# Substitutions in a nanobody against 3-hydroxybutyryl-CoA dehydratase

The target is a bacterial 3-hydroxybutyryl-CoA dehydratase.

Target sequence: MLVGCLVPGVTKKITREKINKYAQASGDFNPLHIDEEFARKTVFKGTIAHGLLSAAYISEMMSNWLGESWLEGGELEVSFLHPVRSGDTITAGGKVIDISQNGSAEKIICEVYCQNQEGDLVIKGLCSCKINKYSKGV

Starting nanobody, numbered sequentially along the chain: QVQLQESGGGLVQPGGSLRLSCAASGSISSSSDMGWYRQAPGKQRELVAAITAGGYTDYADSVKGRFTISRDNAKNTVYLQMNSLKPEDTAVYYCTAYDYFRSREYWGQGTQVTVSS

Co-folded model of the target and the binder:
């Protein structure tokens, strides 16, 4: 693994059904996400997806790529830059920007992002993951 | 503990200009979308302008071309430049912020803008 390596991306269509399922699973029933009449009168002019639903696709991308290492010790820090709506297509991507050694483990740092179908940056962030070479070899 | 503090309101003649500011204090992040609403006496509160954390802007039709929203993310401050003011712009102007991480809306206390001869 080298600095500059691209993370294999994930692309998802955001639907009303996915947003409603996320509200149920998370317990976040803010009417901005679920009540079209309420949300139409806000700065968003309609309902928006939960920020954390979109961030979850970055975690899915990292889990697909790094497997158990991500699940065990992955860390993610993000900034939300643009709303996501039902009907949007979100692509998660990333790039390795640093690799450091800590004894028998490597720590990788990636830039990560989500973009919508129009190329707007929806999320940007950093993530890190420890890869224990001994655990991987055994 | 997020607070929004508006300033810059006042009395102005028709055709004049004002610049509103809204400073966010506490733990609100630059990861928030911000905006301005207004409420005239006897009317419902209405959207005026919005700006995303990434800098994308939107305006009510009634203010397009006359009002400009901008932000300084380093200072967690949003601005509303109001030009060519009309008597119908008279209202209390409220700053808002939406924190995506907390899924919460925050509102300021409002600042009065009065446009009259």
């Amino acid at each position: 693994m080298l600095v500059g390596c691209l993370v294999p991306g994930v692309t998802k269509k955001i639907t009303r059904e996915k947003i409603n399922k996320y509200a149920q699973a998370s317990g976040d029933f803010n009417p901005l996400h679920i009540d079209e009449e309420f949300a139409r009168k806000t700065v968003f002019k309609g309902t928006i997806a939960h920020g954390l639903l979109s961030a979850a696709y970055i975690s899915e991308m990292m889990s697909n790529w790094l497997g158990e290492s991500w699940l065990e010790g992955g860390e993610l820090e993000v900034s939300f830059l643009h709303p996501v709506r039902s009907g949007d297509t979100i692509t998660a991507g990333g790039k390795v920007i640093d690799i450091s050694q800590n004894g028998s483990a490597e720590k990788i740092i990636c830039e990560v992002y989500c973009q919508n179908q129009e190329g707007d940056l929806v999320i940007k962030g950093l993530c890190s993951c420890k890869i224990n070479k001994y655990s991987k070899g055994v | 503990q997020v607070q929004l503090q508006e300033s810059g309101g006042g009395l102005v003649q028709p055709g004049g200009s004002l610049r509103l500011s809204c400073a966010a204090s506490g733990s609100i992040s630059s990861s928030s979308d911000m905006g301005w609403y207004r409420q005239a006496p006897g009317k419902q509160r209405e959207l005026v302008a919005a700006i995303t954390a990434g800098g994308y802007t939107d305006y009510a039709d009634s203010v397009k071309g006359r009002f400009t929203i901008s932000r300084d993310n380093a200072k967690n401050t949003v601005y509303l430049q109001m030009n060519s003011l009309k008597p119908e712009d008279t209202a209390v102007y409220y700053c808002t912020a939406y924190d995506y991480f907390r899924s919460r809306e925050y509102w300021g206390q409002g600042t009065q803008v009065t446009v009259s001869s």

All structures and binding effects here are computed, and experiments would be needed to confirm them.

1. The first mutant is S31Q, in CDR1. The serine rests against the target's S79 and hydrogen-bonds to the backbone of F80, both in a strand. The substitution is predicted to destabilize the complex, and the mutant cannot be placed reliably on the target. Glutamine is also polar, but may be too long to bond with a backbone so close by. The starting design remains the parent.

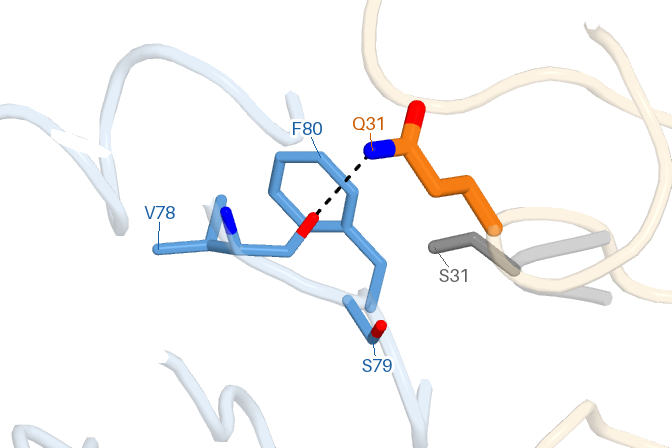
S31Q near the target's V78, S79 and F80, with the old side chain in gray, the new one in orange and target residues in blue. Throughout, dashed lines are the polar contacts of just the one model drawn; a bond that most other predictions lack is treated as absent in the text.

2. Y98H alters a CDR3 tyrosine that lies against the target's L32, F44 and I48 and hydrogen-bonds to its H33. The prediction is a strongly destabilized complex with no well-defined binding mode, so the tyrosine stays. Histidine is smaller and more polar, and probably covers this hydrophobic patch poorly.

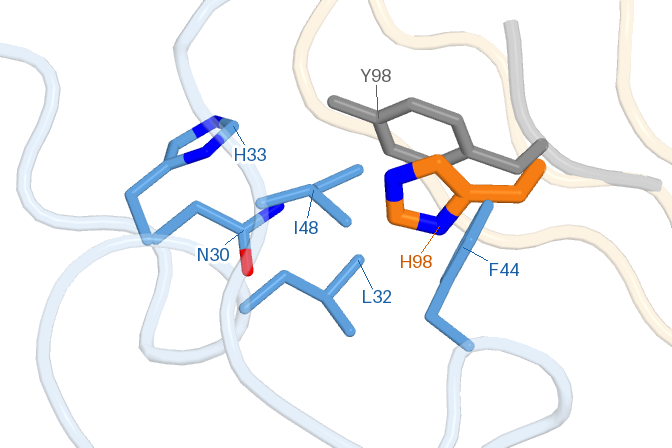
Y98H overlaid on the parent's pose, with the target's N30, L32, H33, F44 and I48.

3. Also in CDR3, S103D replaces a serine that hydrogen-bonds to the target's D28 and H33 and, through its backbone, to N30. This is predicted to stabilize the complex. The aspartate keeps the backbone bond, and both touches and hydrogen-bonds to N30 and H33, which may outweigh having a like charge near the target's D28. Elsewhere, the nanobody's Y37 gains a bond to the backbone of target K41, while its S31, Y98 and F101 lose their links to target S79, H33 and L52, respectively. The gain therefore need not be wholly local. S103D becomes the parent.

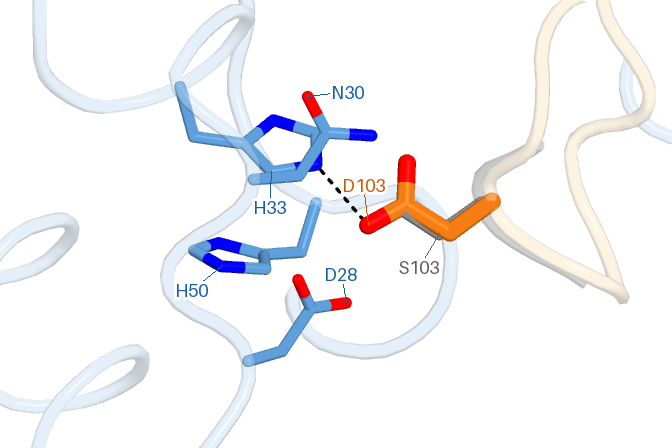
S103D among the target's D28, N30, H33 and H50.

4. Y98L changes the tyrosine that, in this parent, contacts the target's L32 and F44. The mutant is predicted to destabilize the complex severely, leaves the docking uncertain and is dropped. Hydrophobicity alone seems insufficient. Taken with histidine, the result suggests that the site needs the reach and broad face of a large aromatic side chain.

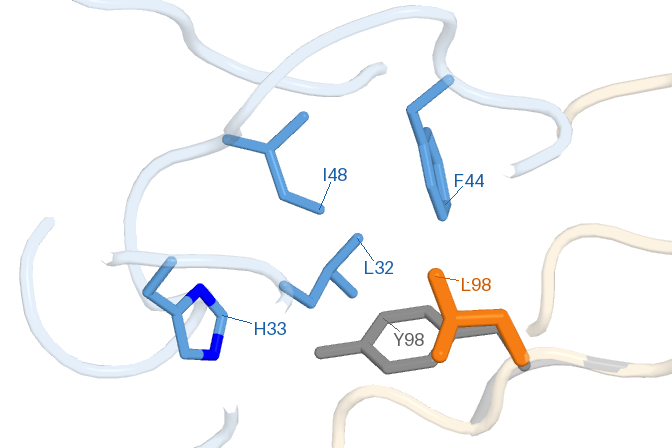
Y98L superimposed on the parent's pose, beside the target's L32, H33, F44 and I48.

5. In CDR1, D33F puts a ring in place of an aspartate that sits against the target's F44. A less stable complex is predicted, and the aspartate is kept. The phenylalanine touches target V43 as well as F44, an apparently good match, so the contacts do not explain the loss.

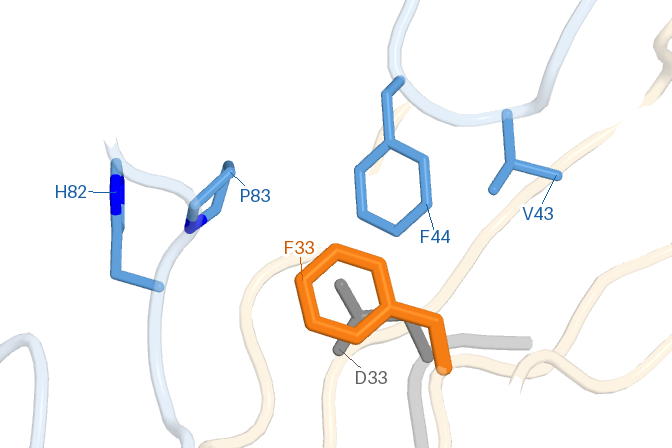
D33F with the target's V43, F44, H82 and P83.

6. D33Y exchanges the same aspartate, next to target F44, for tyrosine. It too is predicted to destabilize the complex and is set aside. The tyrosine meets the target's V43 and F44 and hydrogen-bonds to the V43 backbone, but the nanobody's Y37 loses touch with target T42, and its A50 with V43. Both rings may be too bulky here, although loss of the aspartate's charge could also matter.

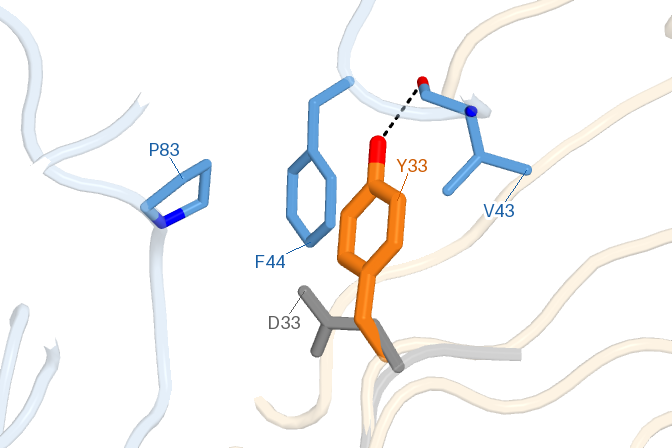
D33Y alongside the target's V43, F44 and P83.

7. D58R reverses the charge of a CDR2 residue that forms a salt bridge with the target's K45. The predicted destabilization is large, and no dependable docking emerges. The likely cause is that an attractive ion pair gives way to two neighboring positive charges. The parent is unchanged.

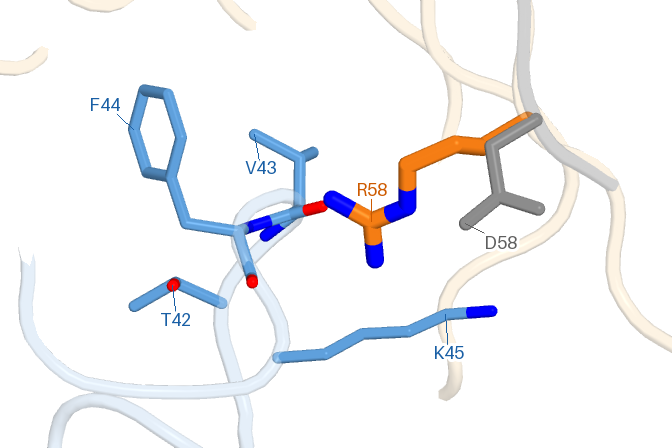
D58R laid onto the parent's pose, near the target's T42, V43, F44 and K45.

8. D58E lengthens that partner of target K45 by one methylene. This is predicted to destabilize the complex, though less than arginine does. Glutamate preserves the salt bridge and also lies along the lysine, so no missing contact accounts for the result. Perhaps the longer, more flexible chain costs more to hold in place. D58 stays.

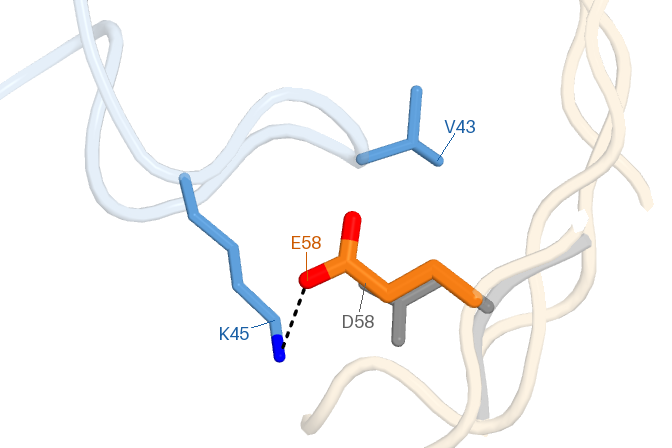
D58E next to the target's V43 and K45.

9. G54V adds a branched side chain in CDR2, where the glycine makes a backbone-to-backbone hydrogen bond with the target's L81. The complex is predicted to be much less stable, with no trustworthy placement of the nanobody. Such a close approach of two main chains may need glycine's small size or conformational freedom, and the glycine is retained.

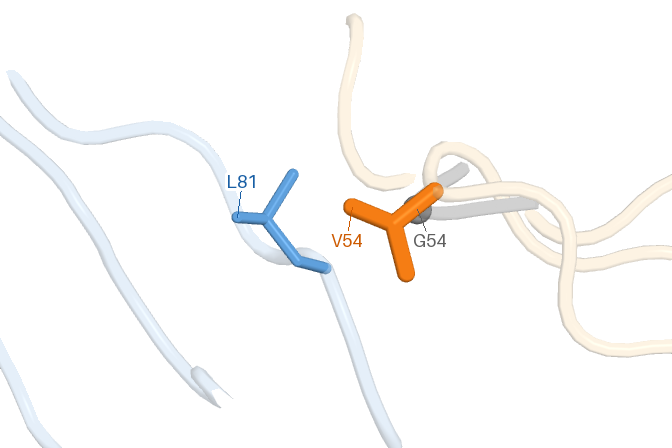
G54V overlaid on the parent's pose at the target's L81.

10. Y100L swaps out a CDR3 tyrosine that leans on the target's F80. Here the prediction is a major destabilization, and the binding mode is unresolved. Leucine presumably cannot reproduce the fit of one aromatic ring against another. The substitution is not carried forward.

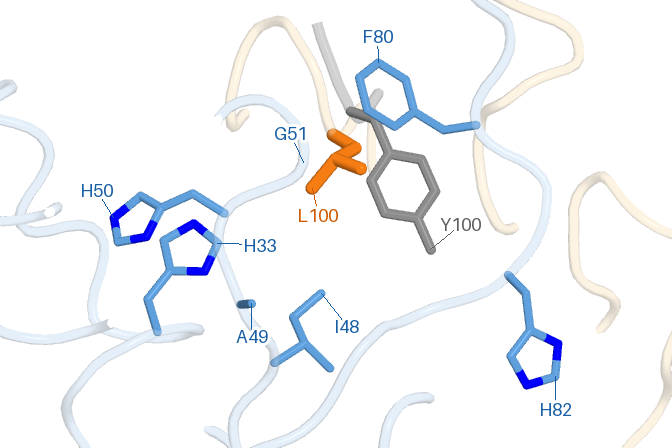
Y100L superimposed on the parent's pose, with target residues including H33, I48, H50, F80 and H82.

11. Next along CDR3, F101N replaces a phenylalanine that covers the target's strand residues V78 and F80. It is predicted to destabilize the complex greatly, again without a reliable docking. A small polar amide is probably a poor cover for these nonpolar side chains, and F101 stays.

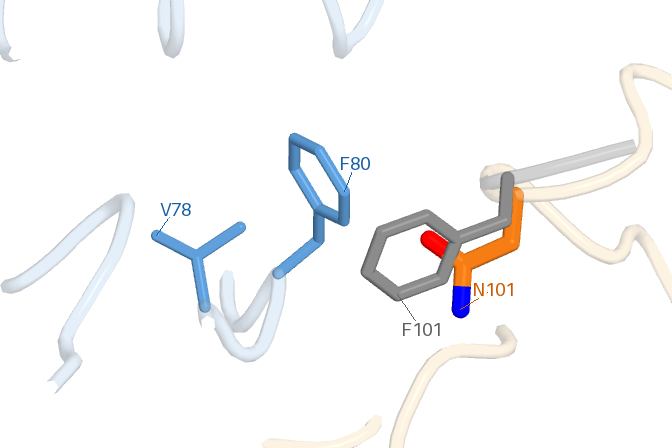
F101N laid onto the parent's pose, by the target's V78 and F80.

12. E105F changes a CDR3 glutamate that has no persistent contact with the target. The mutant is predicted to stabilize the complex. The new ring nestles against the target's L32, T42 and F44, likely extending the hydrophobic contact that the nanobody's Y98 already makes with L32 and F44. The parent now carries S103D+E105F.

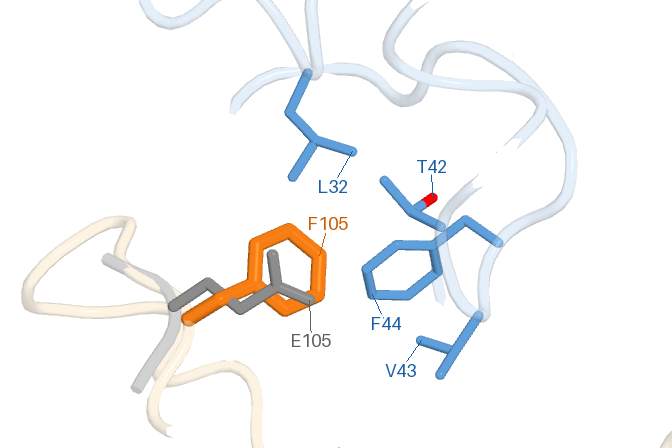
E105F with the target's L32, T42, V43 and F44.

13. G54V is tried in this new parent, where the glycine still bonds to the backbone of target L81. The substitution is predicted to destabilize the complex and is dropped. Valine only grazes L81, and both position 54 and the nanobody's T52 lose their hydrogen bonds to that residue's backbone. The nanobody's F101 trades target V78 for L52, while its Y100 picks up target F44 and its D103 touches D28. These shifts apparently do not make up for the two lost bonds.

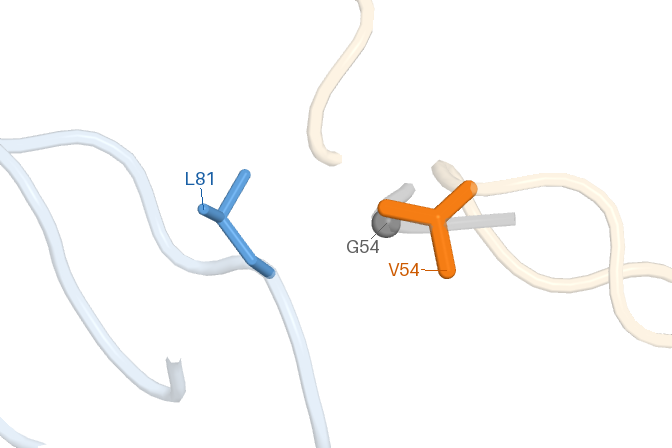
G54V beside the target's L81.

14. S32T adds a methyl group to a CDR1 serine that makes no lasting contact with the target. It is predicted to stabilize the complex substantially. The threonine makes no lasting contact either, so the interface offers no direct explanation. Its branched side chain might steady CDR1 between the nanobody's contacting residues S31 and D33, but that is conjecture. The parent becomes S32T+S103D+E105F.

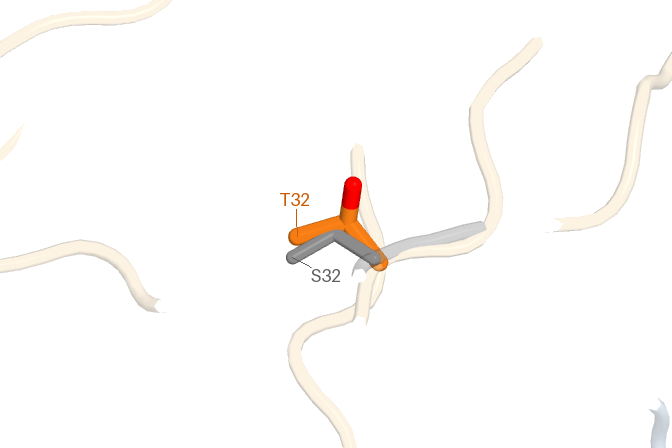
S32T, with no target residue near enough to be drawn.

15. G54E places an acidic side chain on the glycine that pairs with the backbone of target L81. A strong destabilization is predicted, and the glycine stays. Glutamate lies against L81 and the nanobody's Y100 gains contact with target F44, but the bonds from position 54 and T52 to the L81 backbone both disappear. Since valine removes the same pair, the problem is probably having a side chain here, more than its charge.

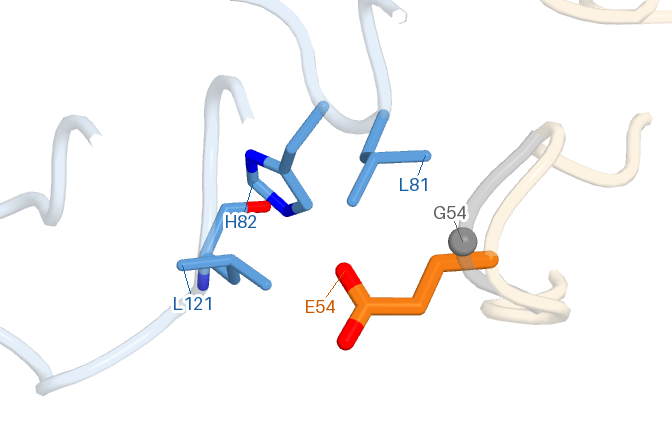
G54E with the target's L81, H82 and L121.

16. D33F is tested again, now beside the nanobody's T32, with the aspartate still resting on target F44. This time it is predicted to destabilize the complex sharply, and it is discarded. The ring again reaches target V43 and F44, and these contacts still give no reason for the loss. Aspartate may help shape the nanobody's own loops in a way that neither aromatic residue can.

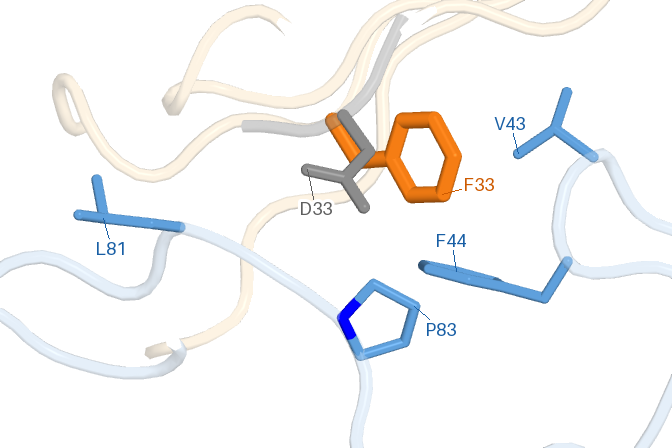
D33F near the target's V43, F44, L81 and P83.

The best design overall is S32T+S103D+E105F. It has a confidently modelled interface and is predicted to form a much more stable complex than the starting nanobody.

Final sequence: QVQLQESGGGLVQPGGSLRLSCAASGSISSSTDMGWYRQAPGKQRELVAAITAGGYTDYADSVKGRFTISRDNAKNTVYLQMNSLKPEDTAVYYCTAYDYFRDRFYWGQGTQVTVSS

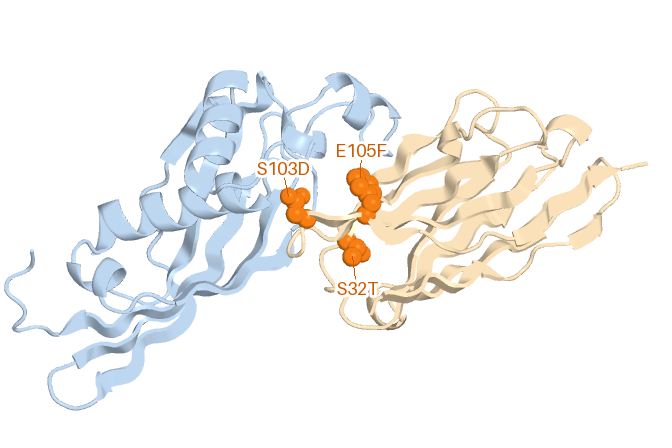
The final complex, with the target in pale blue, the nanobody in pale orange and the substituted side chains as orange spheres.

Against this target, the predictions favor large aromatic side chains on two hydrophobic patches. The nanobody's Y98 and F105 cover the one around target L32 and F44, while its Y100 and F101 cover the one around target F80. Around these, they favor short polar residues: nanobody S31 at the backbone of target F80, D58 opposite target K45, and D103 against target N30 and H33. Nanobody position 54 does best as glycine, which with T52 bonds to the backbone of target L81, and threonine is preferred over serine at nanobody position 32 without steady target contact. The framework residues Y37 and L47, along with A50 in CDR2, meet the target around V43, but their importance is untested.

The predictions argue against smaller replacements for the nanobody's aromatics at 98, 100 and 101, longer side chains at 31 and 58, and especially a positive charge facing target K45. They also disfavor side chains at nanobody position 54 and rings at 33, where extra contact with the target comes with a less stable modelled complex.